# Antibody replacements against an unannotated Rhodoluna protein

The target, an unannotated protein from Rhodoluna: MPEPFRISHVVKAPIGVVWNAWTREEELLQWWGPAGLEMSYCAADVKPGGKFHYLMTNEPDANETFEMWGAFDYLEVEPQQRIVFVNYFSDENGGKTRHSMNPDWPLEVKSILTFVEDGDQTLLHLEGAPINAAPHEEELYFQNLESMRIGFGGTFAQLDEHLANALEN

The starting antibody Fv, numbered sequentially along each chain: VH: EVQLVQSGAEVKKPGASVKVSCKASGYDFTSHRMHWVRQAPGQGLEWIGGIKLRLKRKVYRRKFQGRVTMTADTSTSTVYMELSSLRSEDTAVYYCARIPSIGSSGVWGQGTLVTVSS VL: DVQVTQSPSSLSASVGDRVTITCRSSQSLDYIFLPDRLSWYLHKPGKAPQLLIYEASKRASGVPDRFSGSGSGTDFTLTISSLQPEDFATYYCMQKYERIYTFGQGTKVEIK

Modelled complex:
Amino acid sequence: MPEPFRISHVVKAPIGVVWNAWTREEELLQWWGPAGLEMSYCAADVKPGGKFHYLMTNEPDANETFEMWGAFDYLEVEPQQRIVFVNYFSDENGGKTRHSMNPDWPLEVKSILTFVEDGDQTLLHLEGAPINAAPHEEELYFQNLESMRIGFGGTFAQLDEHLANALEN
Amino acid sequence: EVQLVQSGAEVKKPGASVKVSCKASGYDFTSHRMHWVRQAPGQGLEWIGGIKLRLKRKVYRRKFQGRVTMTADTSTSTVYMELSSLRSEDTAVYYCARIPSIGSSGVWGQGTLVTVSS
Amino acid sequence: DVQVTQSPSSLSASVGDRVTITCRSSQSLDYIFLPDRLSWYLHKPGKAPQLLIYEASKRASGVPDRFSGSGSGTDFTLTISSLQPEDFATYYCMQKYERIYTFGQGTKVEIK
Repeated sequence: MPEPFRISHVVKAPIGVVWNAWTREEELLQWWGPAGLEMSYCAADVKPGGKFHYLMTNEPDANETFEMWGAFDYLEVEPQQRIVFVNYFSDENGGKTRHSMNPDWPLEVKSILTFVEDGDQTLLHLEGAPINAAPHEEELYFQNLESMRIGFGGTFAQLDEHLANALEN
Repeated sequence: EVQLVQSGAEVKKPGASVKVSCKASGYDFTSHRMHWVRQAPGQGLEWIGGIKLRLKRKVYRRKFQGRVTMTADTSTSTVYMELSSLRSEDTAVYYCARIPSIGSSGVWGQGTLVTVSS
Repeated sequence: DVQVTQSPSSLSASVGDRVTITCRSSQSLDYIFLPDRLSWYLHKPGKAPQLLIYEASKRASGVPDRFSGSGSGTDFTLTISSLQPEDFATYYCMQKYERIYTFGQGTKVEIK
């Protein structure tokens, strides 16, 4: 069995601040998602059985709009320790969908986000693997681990910038 | 129609500052990033930085950190770029622009010549 | 900061020639869920830069089909299939990574 996707990131902020950034709707709106897109819809209820549903868009131009809907279904939320969720691409109603350009991408990915206090900083560990996926869907996922590191790298950079701006205020 | 109209040419002495304006029309001014790009004589295009108005987020290329300040006036739909401690190598045409990352053509201002004479 | 290198820095060509310009980034743009964030611009003295190609391979509105872009990851190419008199200009690739925009050094295409 292939090893799960893993990425770690050091956030230069106290664990309570980082926890709020991941668990408050008004925070997620400011930073979540791959670099180059903006969140234009955000509804988040970060608790076991809760949901985070979002729309990422480009900055609109008269010529073309790019939209990417997604969601997390939360399974575990342990304060300042761990968040476990299933993430997927979605429709505008929050239903699970496949990515239009990558239809063989697994419908569901189970993710574990761990928060570890390190002095005045926070270590984030993210682990992910497909669930309920066909063999060819798993193959696509595990062939693209480096691509996922690129995407999360941009997302974590946005988190860092968000928190740096908040600390300056 | 989206338009970006910049202030006129400026002549400055070394050590001075310059503030270039960029007035936007034809779109939701606060929801888009505004970028500043310059071209010195005989040189290529150089991105200076950008401001996301709704988030009040400013990002500058490291080279300009500490000398550049970008601000906006939402009542006039105008973005400003101020460059301080001018040197002769800051002589350039300065452009404001929307430079979208995905899915659009972008819009550029007409350019503002800033000359720093020694 | 990300570095973006164009090649060649200049070239001489005749009307009708096929022209190829390359762009290499120090940082890969290969993200499976987003288009490649690499653009090509045409720039003439006294004019604002004109977008030719975005997302590595998509032509901007009004751009003739003699212009094409290709590549992925760190290596990208602009091709002009048959150079026209109006195509003598300086060409720039521009990459977005994170919130930083980086232009290549430029490639000047001159009449032979």

All structures and binding changes here are computed predictions, not laboratory measurements.

## Heavy Ile102Phe + light Tyr31Lys + light Glu98Ala

What follows from adding one ring and removing another?

Result: The modelled interaction gets weaker. In the starting template, heavy Ile102 rests against target Phe66, and light Tyr31 against target Pro34, Ser147 and Gly151, while light Glu98 makes only glancing contact. Lysine may cover tyrosine's patch poorly, but the candidate cannot be placed reliably.

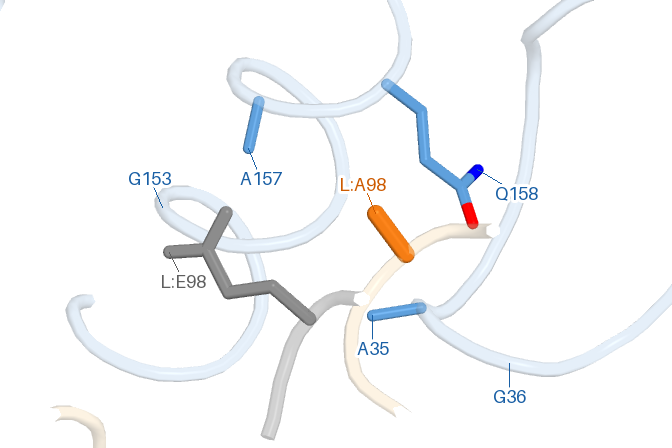
Light Glu98Ala near target Ala35, Gly153 and Ala157, with the old side chain gray, the new one orange and target residues blue. Each close-up shows one of several predicted models, with close polar atoms joined by dashes; the discussion ignores those that don't recur across predictions.

## Heavy Arg57His + heavy Ile102Leu + light Pro35Leu

How does this trio affect binding?

Result: It is predicted to be deleterious. The template's heavy Arg57 hydrogen-bonds to the backbone of target Gln30, while heavy Ile102 and light Pro35 touch target Phe66. Histidine may lack arginine's reach, though the new contacts are uncertain.

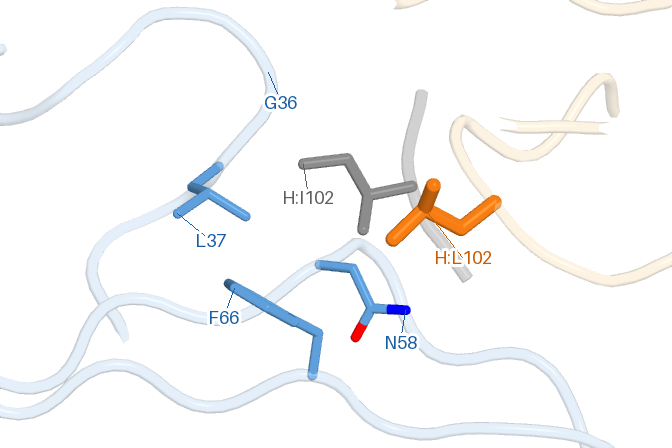
Heavy Ile102Leu, overlaid on the template's pose, near target Leu37, Asn58 and Phe66.

## Heavy Ser31Asn + heavy Lys52Arg + heavy Ser104Leu

What do three larger side chains do?

Result: They are predicted to be neutral, and the template stays. Heavy positions 31 and 104 make no lasting contact before or after. Heavy Lys52 grazes target Glu38 and Glu59, and arginine merely grazes target Pro60, so little seems to be at stake.

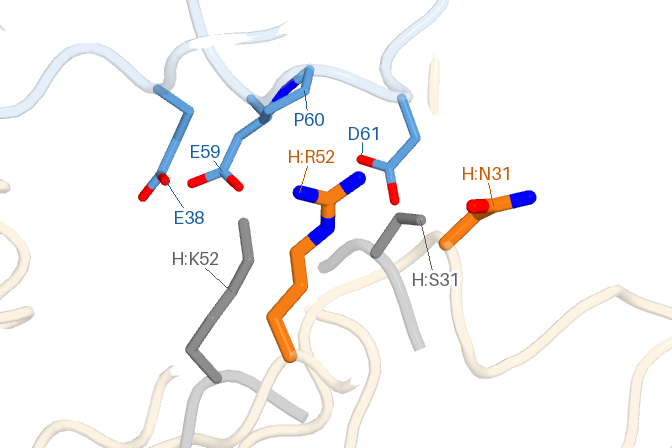
Heavy Lys52Arg + heavy Ser31Asn near target Glu38, Glu59 and Pro60.

## Light Ser28Arg + light Asp30Lys + light Tyr31Ala

How does a more positive, less aromatic loop fare?

Result: This candidate is a poorer predicted binder, with no dependable pose. Light Ser28 and Asp30 only brush target Ile150 in the template. Losing the light Tyr31 ring beside target Pro34 is a plausible cause, but so is the added charge.

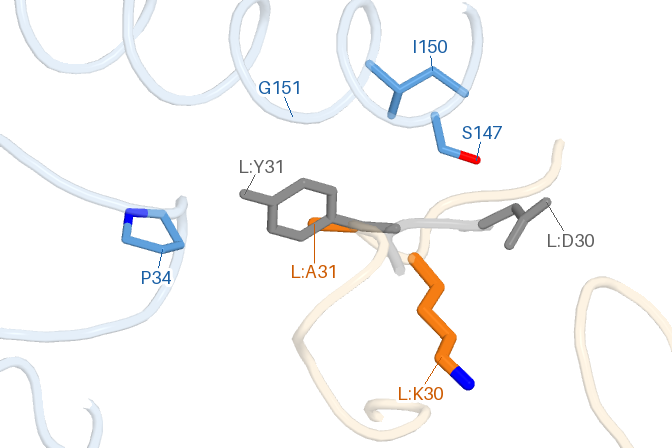
Light Tyr31Ala + light Asp30Lys near target Pro34, Ser147, Ile150 and Gly151.

## Heavy Ser31Lys + light Tyr31Gly + light Arg99Lys

What happens with two lysines and a glycine?

Result: The combination is predicted to impair binding, and its placement is unresolved. The template's heavy Ser31 has no stable partner, while light Arg99 touches target Gln158 and forms a salt bridge with target Glu161. Every candidate lacking light Tyr31 has fared worse, suggesting that its ring matters, although none isolates it.

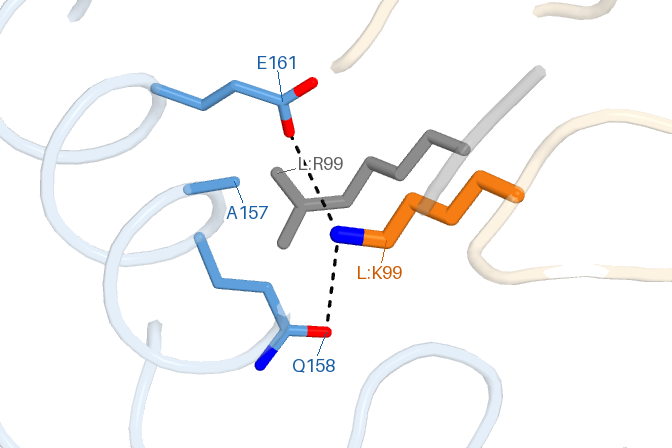
Light Arg99Lys near target Ala157, Gln158 and Glu161.

## Light Asp30Pro + light Leu34Tyr

How does the first light-chain loop respond to proline and tyrosine?

Result: The pair is predicted to destabilize the complex. Light Leu34 sits against hydrophobic target Pro34, Leu37 and Phe66, whereas light Asp30 is peripheral. Tyrosine could crowd that patch, or proline could distort the loop; no reliable pose distinguishes these explanations.

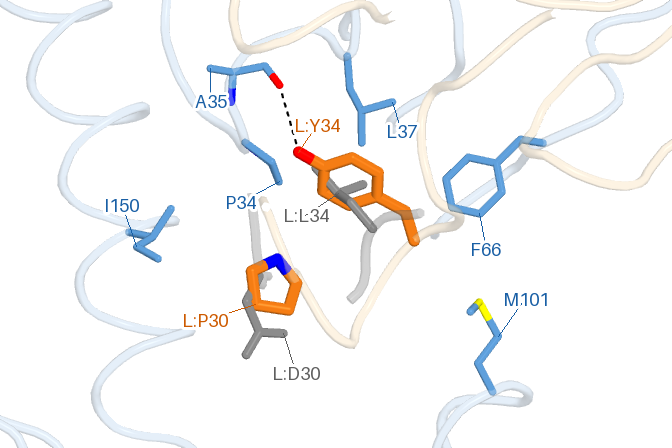
Light Leu34Tyr + light Asp30Pro near target Pro34, Leu37, Phe66 and Ile150.

## Heavy Arg98Lys + heavy Gly103Ser + light Ile32Tyr

Which way does this combination shift binding?

Result: The modelled interaction weakens. Both heavy positions have little contact in the template. Light Ile32, however, nestles against target Asn102, Trp105, Asn144 and Ser147, and its backbone hydrogen-bonds to target Asn102 and Ser147. Tyrosine might disturb this arrangement, but the candidate's geometry is too uncertain to tell.

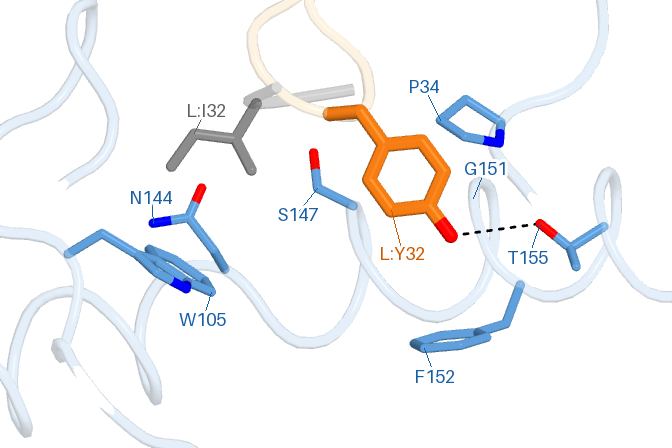
Light Ile32Tyr near target Trp105, Asn144 and Ser147.

## Light Asp30Ser + light Arg99His

What comes of replacing two charged residues?

Result: The modelled interaction gets much stronger, and this candidate becomes the template. Light His99 gives up arginine's salt bridge with target Glu161, instead lying against target Gly36 and hydrogen-bonding to its backbone. Light Ser30 skims target Ser147 and Ile150 as aspartate does, and light Pro35 leaves target Phe66. A shorter polar residue may suit light position 99, though either replacement could contribute.

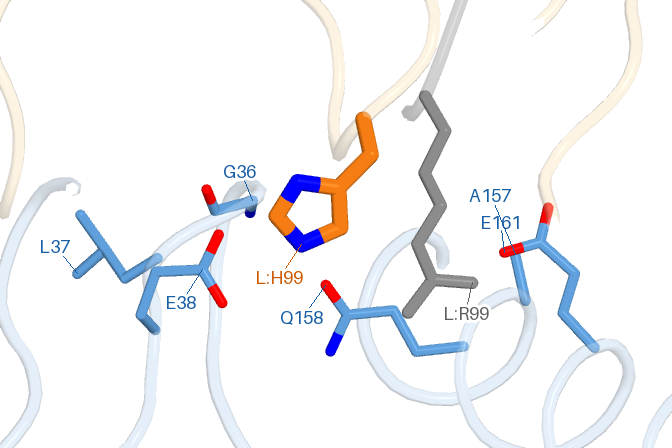
Light Arg99His near target Gly36, Gln158 and Glu161.

## Heavy Ile99Leu + light Lys96Tyr + light His99Asn

What does changing the third loop of both chains do?

Result: This is a far better predicted binder, and all three replacements carry forward. Light Asn99 exchanges histidine's bond to target Gly36 for hydrogen bonds to target Gln158 and the backbone of target Ala157. Its compact amide plausibly suits these polar partners. Neither heavy Leu99 nor light Tyr96 holds a lasting contact, yet they could reshape the loops. Elsewhere, heavy Ser31, His32 and Ile102 gain packing against target Pro60, Glu59 and Leu37, respectively.

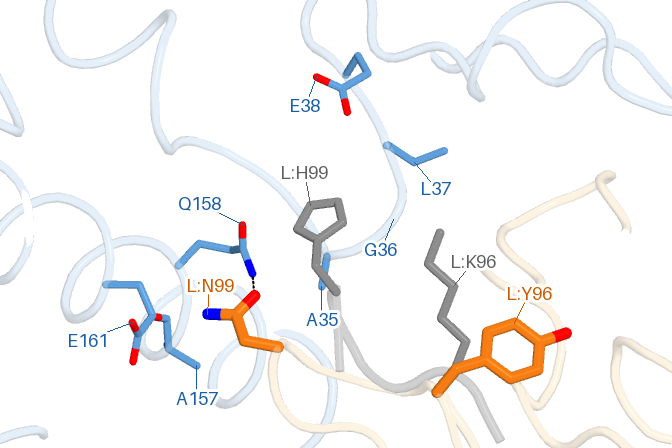
Light His99Asn + light Lys96Tyr near target Gly36, Ala157 and Gln158.

## Light Phe33Asn + light Asn99Lys

What if a ring becomes an amide, and an amide becomes a charge?

Result: The pair is predicted to be strongly deleterious. Light Phe33 contacts target Phe89, His99, Asn102 and Trp105; asparagine keeps only the first, probably leaving this largely aromatic cluster underfilled. Light Lys99 gains a salt bridge with target Glu161 but loses asparagine's hydrogen bonds, so both replacements may be costly.

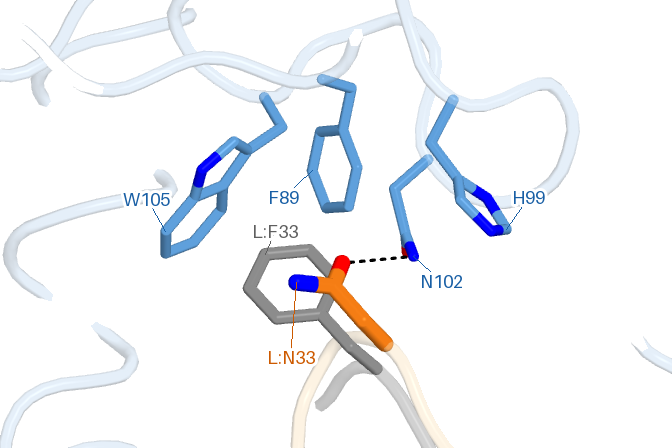
Light Phe33Asn near target Phe89, His99, Asn102 and Trp105.

## Heavy Leu55Asn + heavy Lys58Pro + light Ser30Val

How do asparagine, proline and valine fare together?

Result: They are predicted to impair binding. The backbone hydrogen bond from heavy Lys58 to target Asn165 disappears, perhaps because proline restricts the backbone and lacks an amide hydrogen. Heavy position 55 loses its faint touch on target Gln30. Light Val30 gains a backbone bond to target Ser147, apparently too little to compensate.

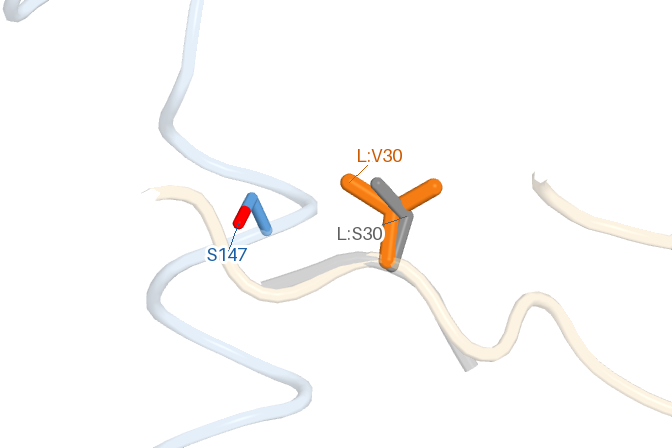
Light Ser30Val beside target Ser147.

## Light Ser30Asp + light Ile32Phe + light Arg37Leu

What does a more negative, more aromatic loop do?

Result: Predicted binding is essentially unchanged, so the template stays. Light Phe32 keeps isoleucine's packing and adds target Leu140, but loses backbone bonds to target Asn102 and Ser147. The backbone of light Asp30 bonds to that serine instead, while light Leu37 loses arginine's bond to the backbone of target Ala35. Gains and losses appear to balance.

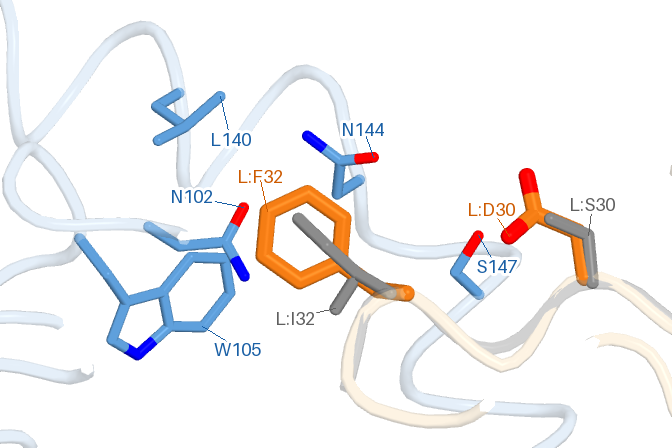
Light Ile32Phe + light Ser30Asp near target Asn102, Trp105, Leu140 and Ser147.

## Heavy Lys52Leu + heavy Ser105Pro + light Arg37Leu

What happens when three polar side chains become nonpolar?

Result: The set is predicted to stabilize the complex and becomes the template. Heavy Leu52 lies against target Glu38 in place of lysine's salt bridge. Heavy Pro105 and light Leu37 give up hydrogen bonds to target Asn63 and Ala35, respectively. The benefit may be indirect: heavy Ser101 now bonds to target Glu59, light Leu34 meets target Leu37, and light Tyr96 meets target Ala35.

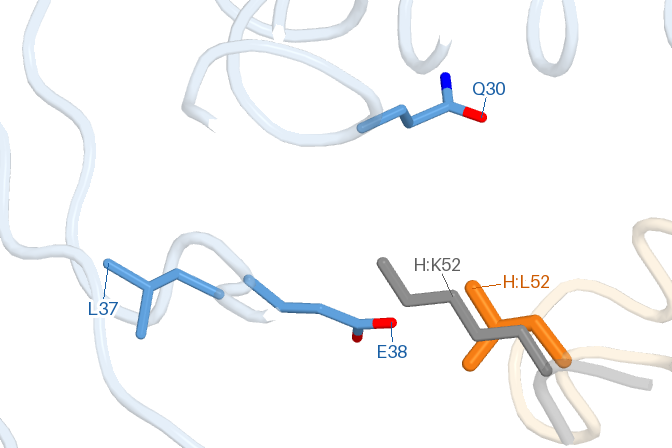
Heavy Lys52Leu near target Gln30, Leu37 and Glu38.

## Heavy Leu52Glu + light Ile32Tyr + light Tyr54Gln

How does the template respond to glutamate, tyrosine and glutamine?

Result: The modelled interaction gets much weaker. Heavy Glu52 loses contact with target Glu38, plausibly through charge repulsion, and heavy Arg54 loses its salt bridge there too. Light Gln54 drops tyrosine's hydrogen bond to target Asn63. Light Tyr32 keeps isoleucine's contacts and adds others, so its contacts do not explain the decline.

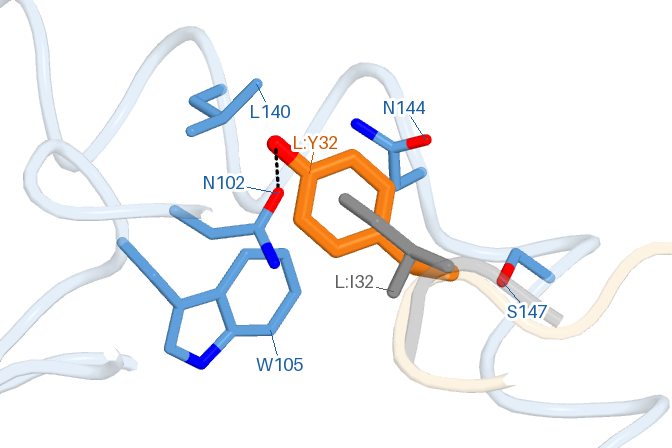
Light Ile32Tyr near target Asn102, Trp105, Leu140 and Asn144.

## What this target wants

The best candidate overall carries heavy Lys52Leu + Ile99Leu + Ser105Pro and light Asp30Ser + Arg37Leu + Lys96Tyr + Arg99Asn. It is a far better predicted binder than the start.

Its sequence: VH: EVQLVQSGAEVKKPGASVKVSCKASGYDFTSHRMHWVRQAPGQGLEWIGGILLRLKRKVYRRKFQGRVTMTADTSTSTVYMELSSLRSEDTAVYYCARLPSIGSPGVWGQGTLVTVSS VL: DVQVTQSPSSLSASVGDRVTITCRSSQSLSYIFLPDLLSWYLHKPGKAPQLLIYEASKRASGVPDRFSGSGSGTDFTLTISSLQPEDFATYYCMQYYENIYTFGQGTKVEIK

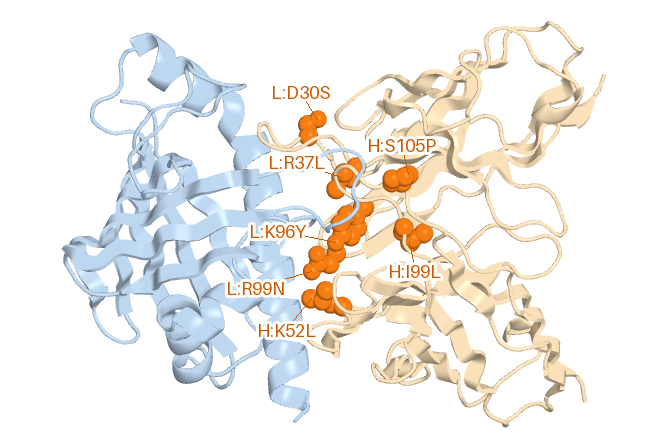
The final complex, with the target pale blue, the binder pale orange and side chains that differ from the start as orange spheres.

The predictions favor aromatic and aliphatic side chains along the first light-chain loop: Tyr31 against target Pro34 and Gly151, Ile32 and Phe33 around target Trp105, and Leu34 against target Leu37 and Phe66. At light position 99, they favor a compact hydrogen-bonding residue facing target Gln158 and Glu161.

In the heavy chain, the favored design places hydrophobic Ile102 against target Leu37 and Phe66, and Leu52 against target Glu38. Heavy Arg33, Arg54 and Arg57 supply positive charge for target Glu38 and Glu161, while heavy His32, Ser101 and Ser104 hydrogen-bond to target Glu59.

Because the replacements come in groups, single-position advice remains an inference. The predictions disfavor removing the rings at light 31 or 33, tyrosine at light 32 or 34, lysine at light 99, glutamate at heavy 52 and proline at heavy 58.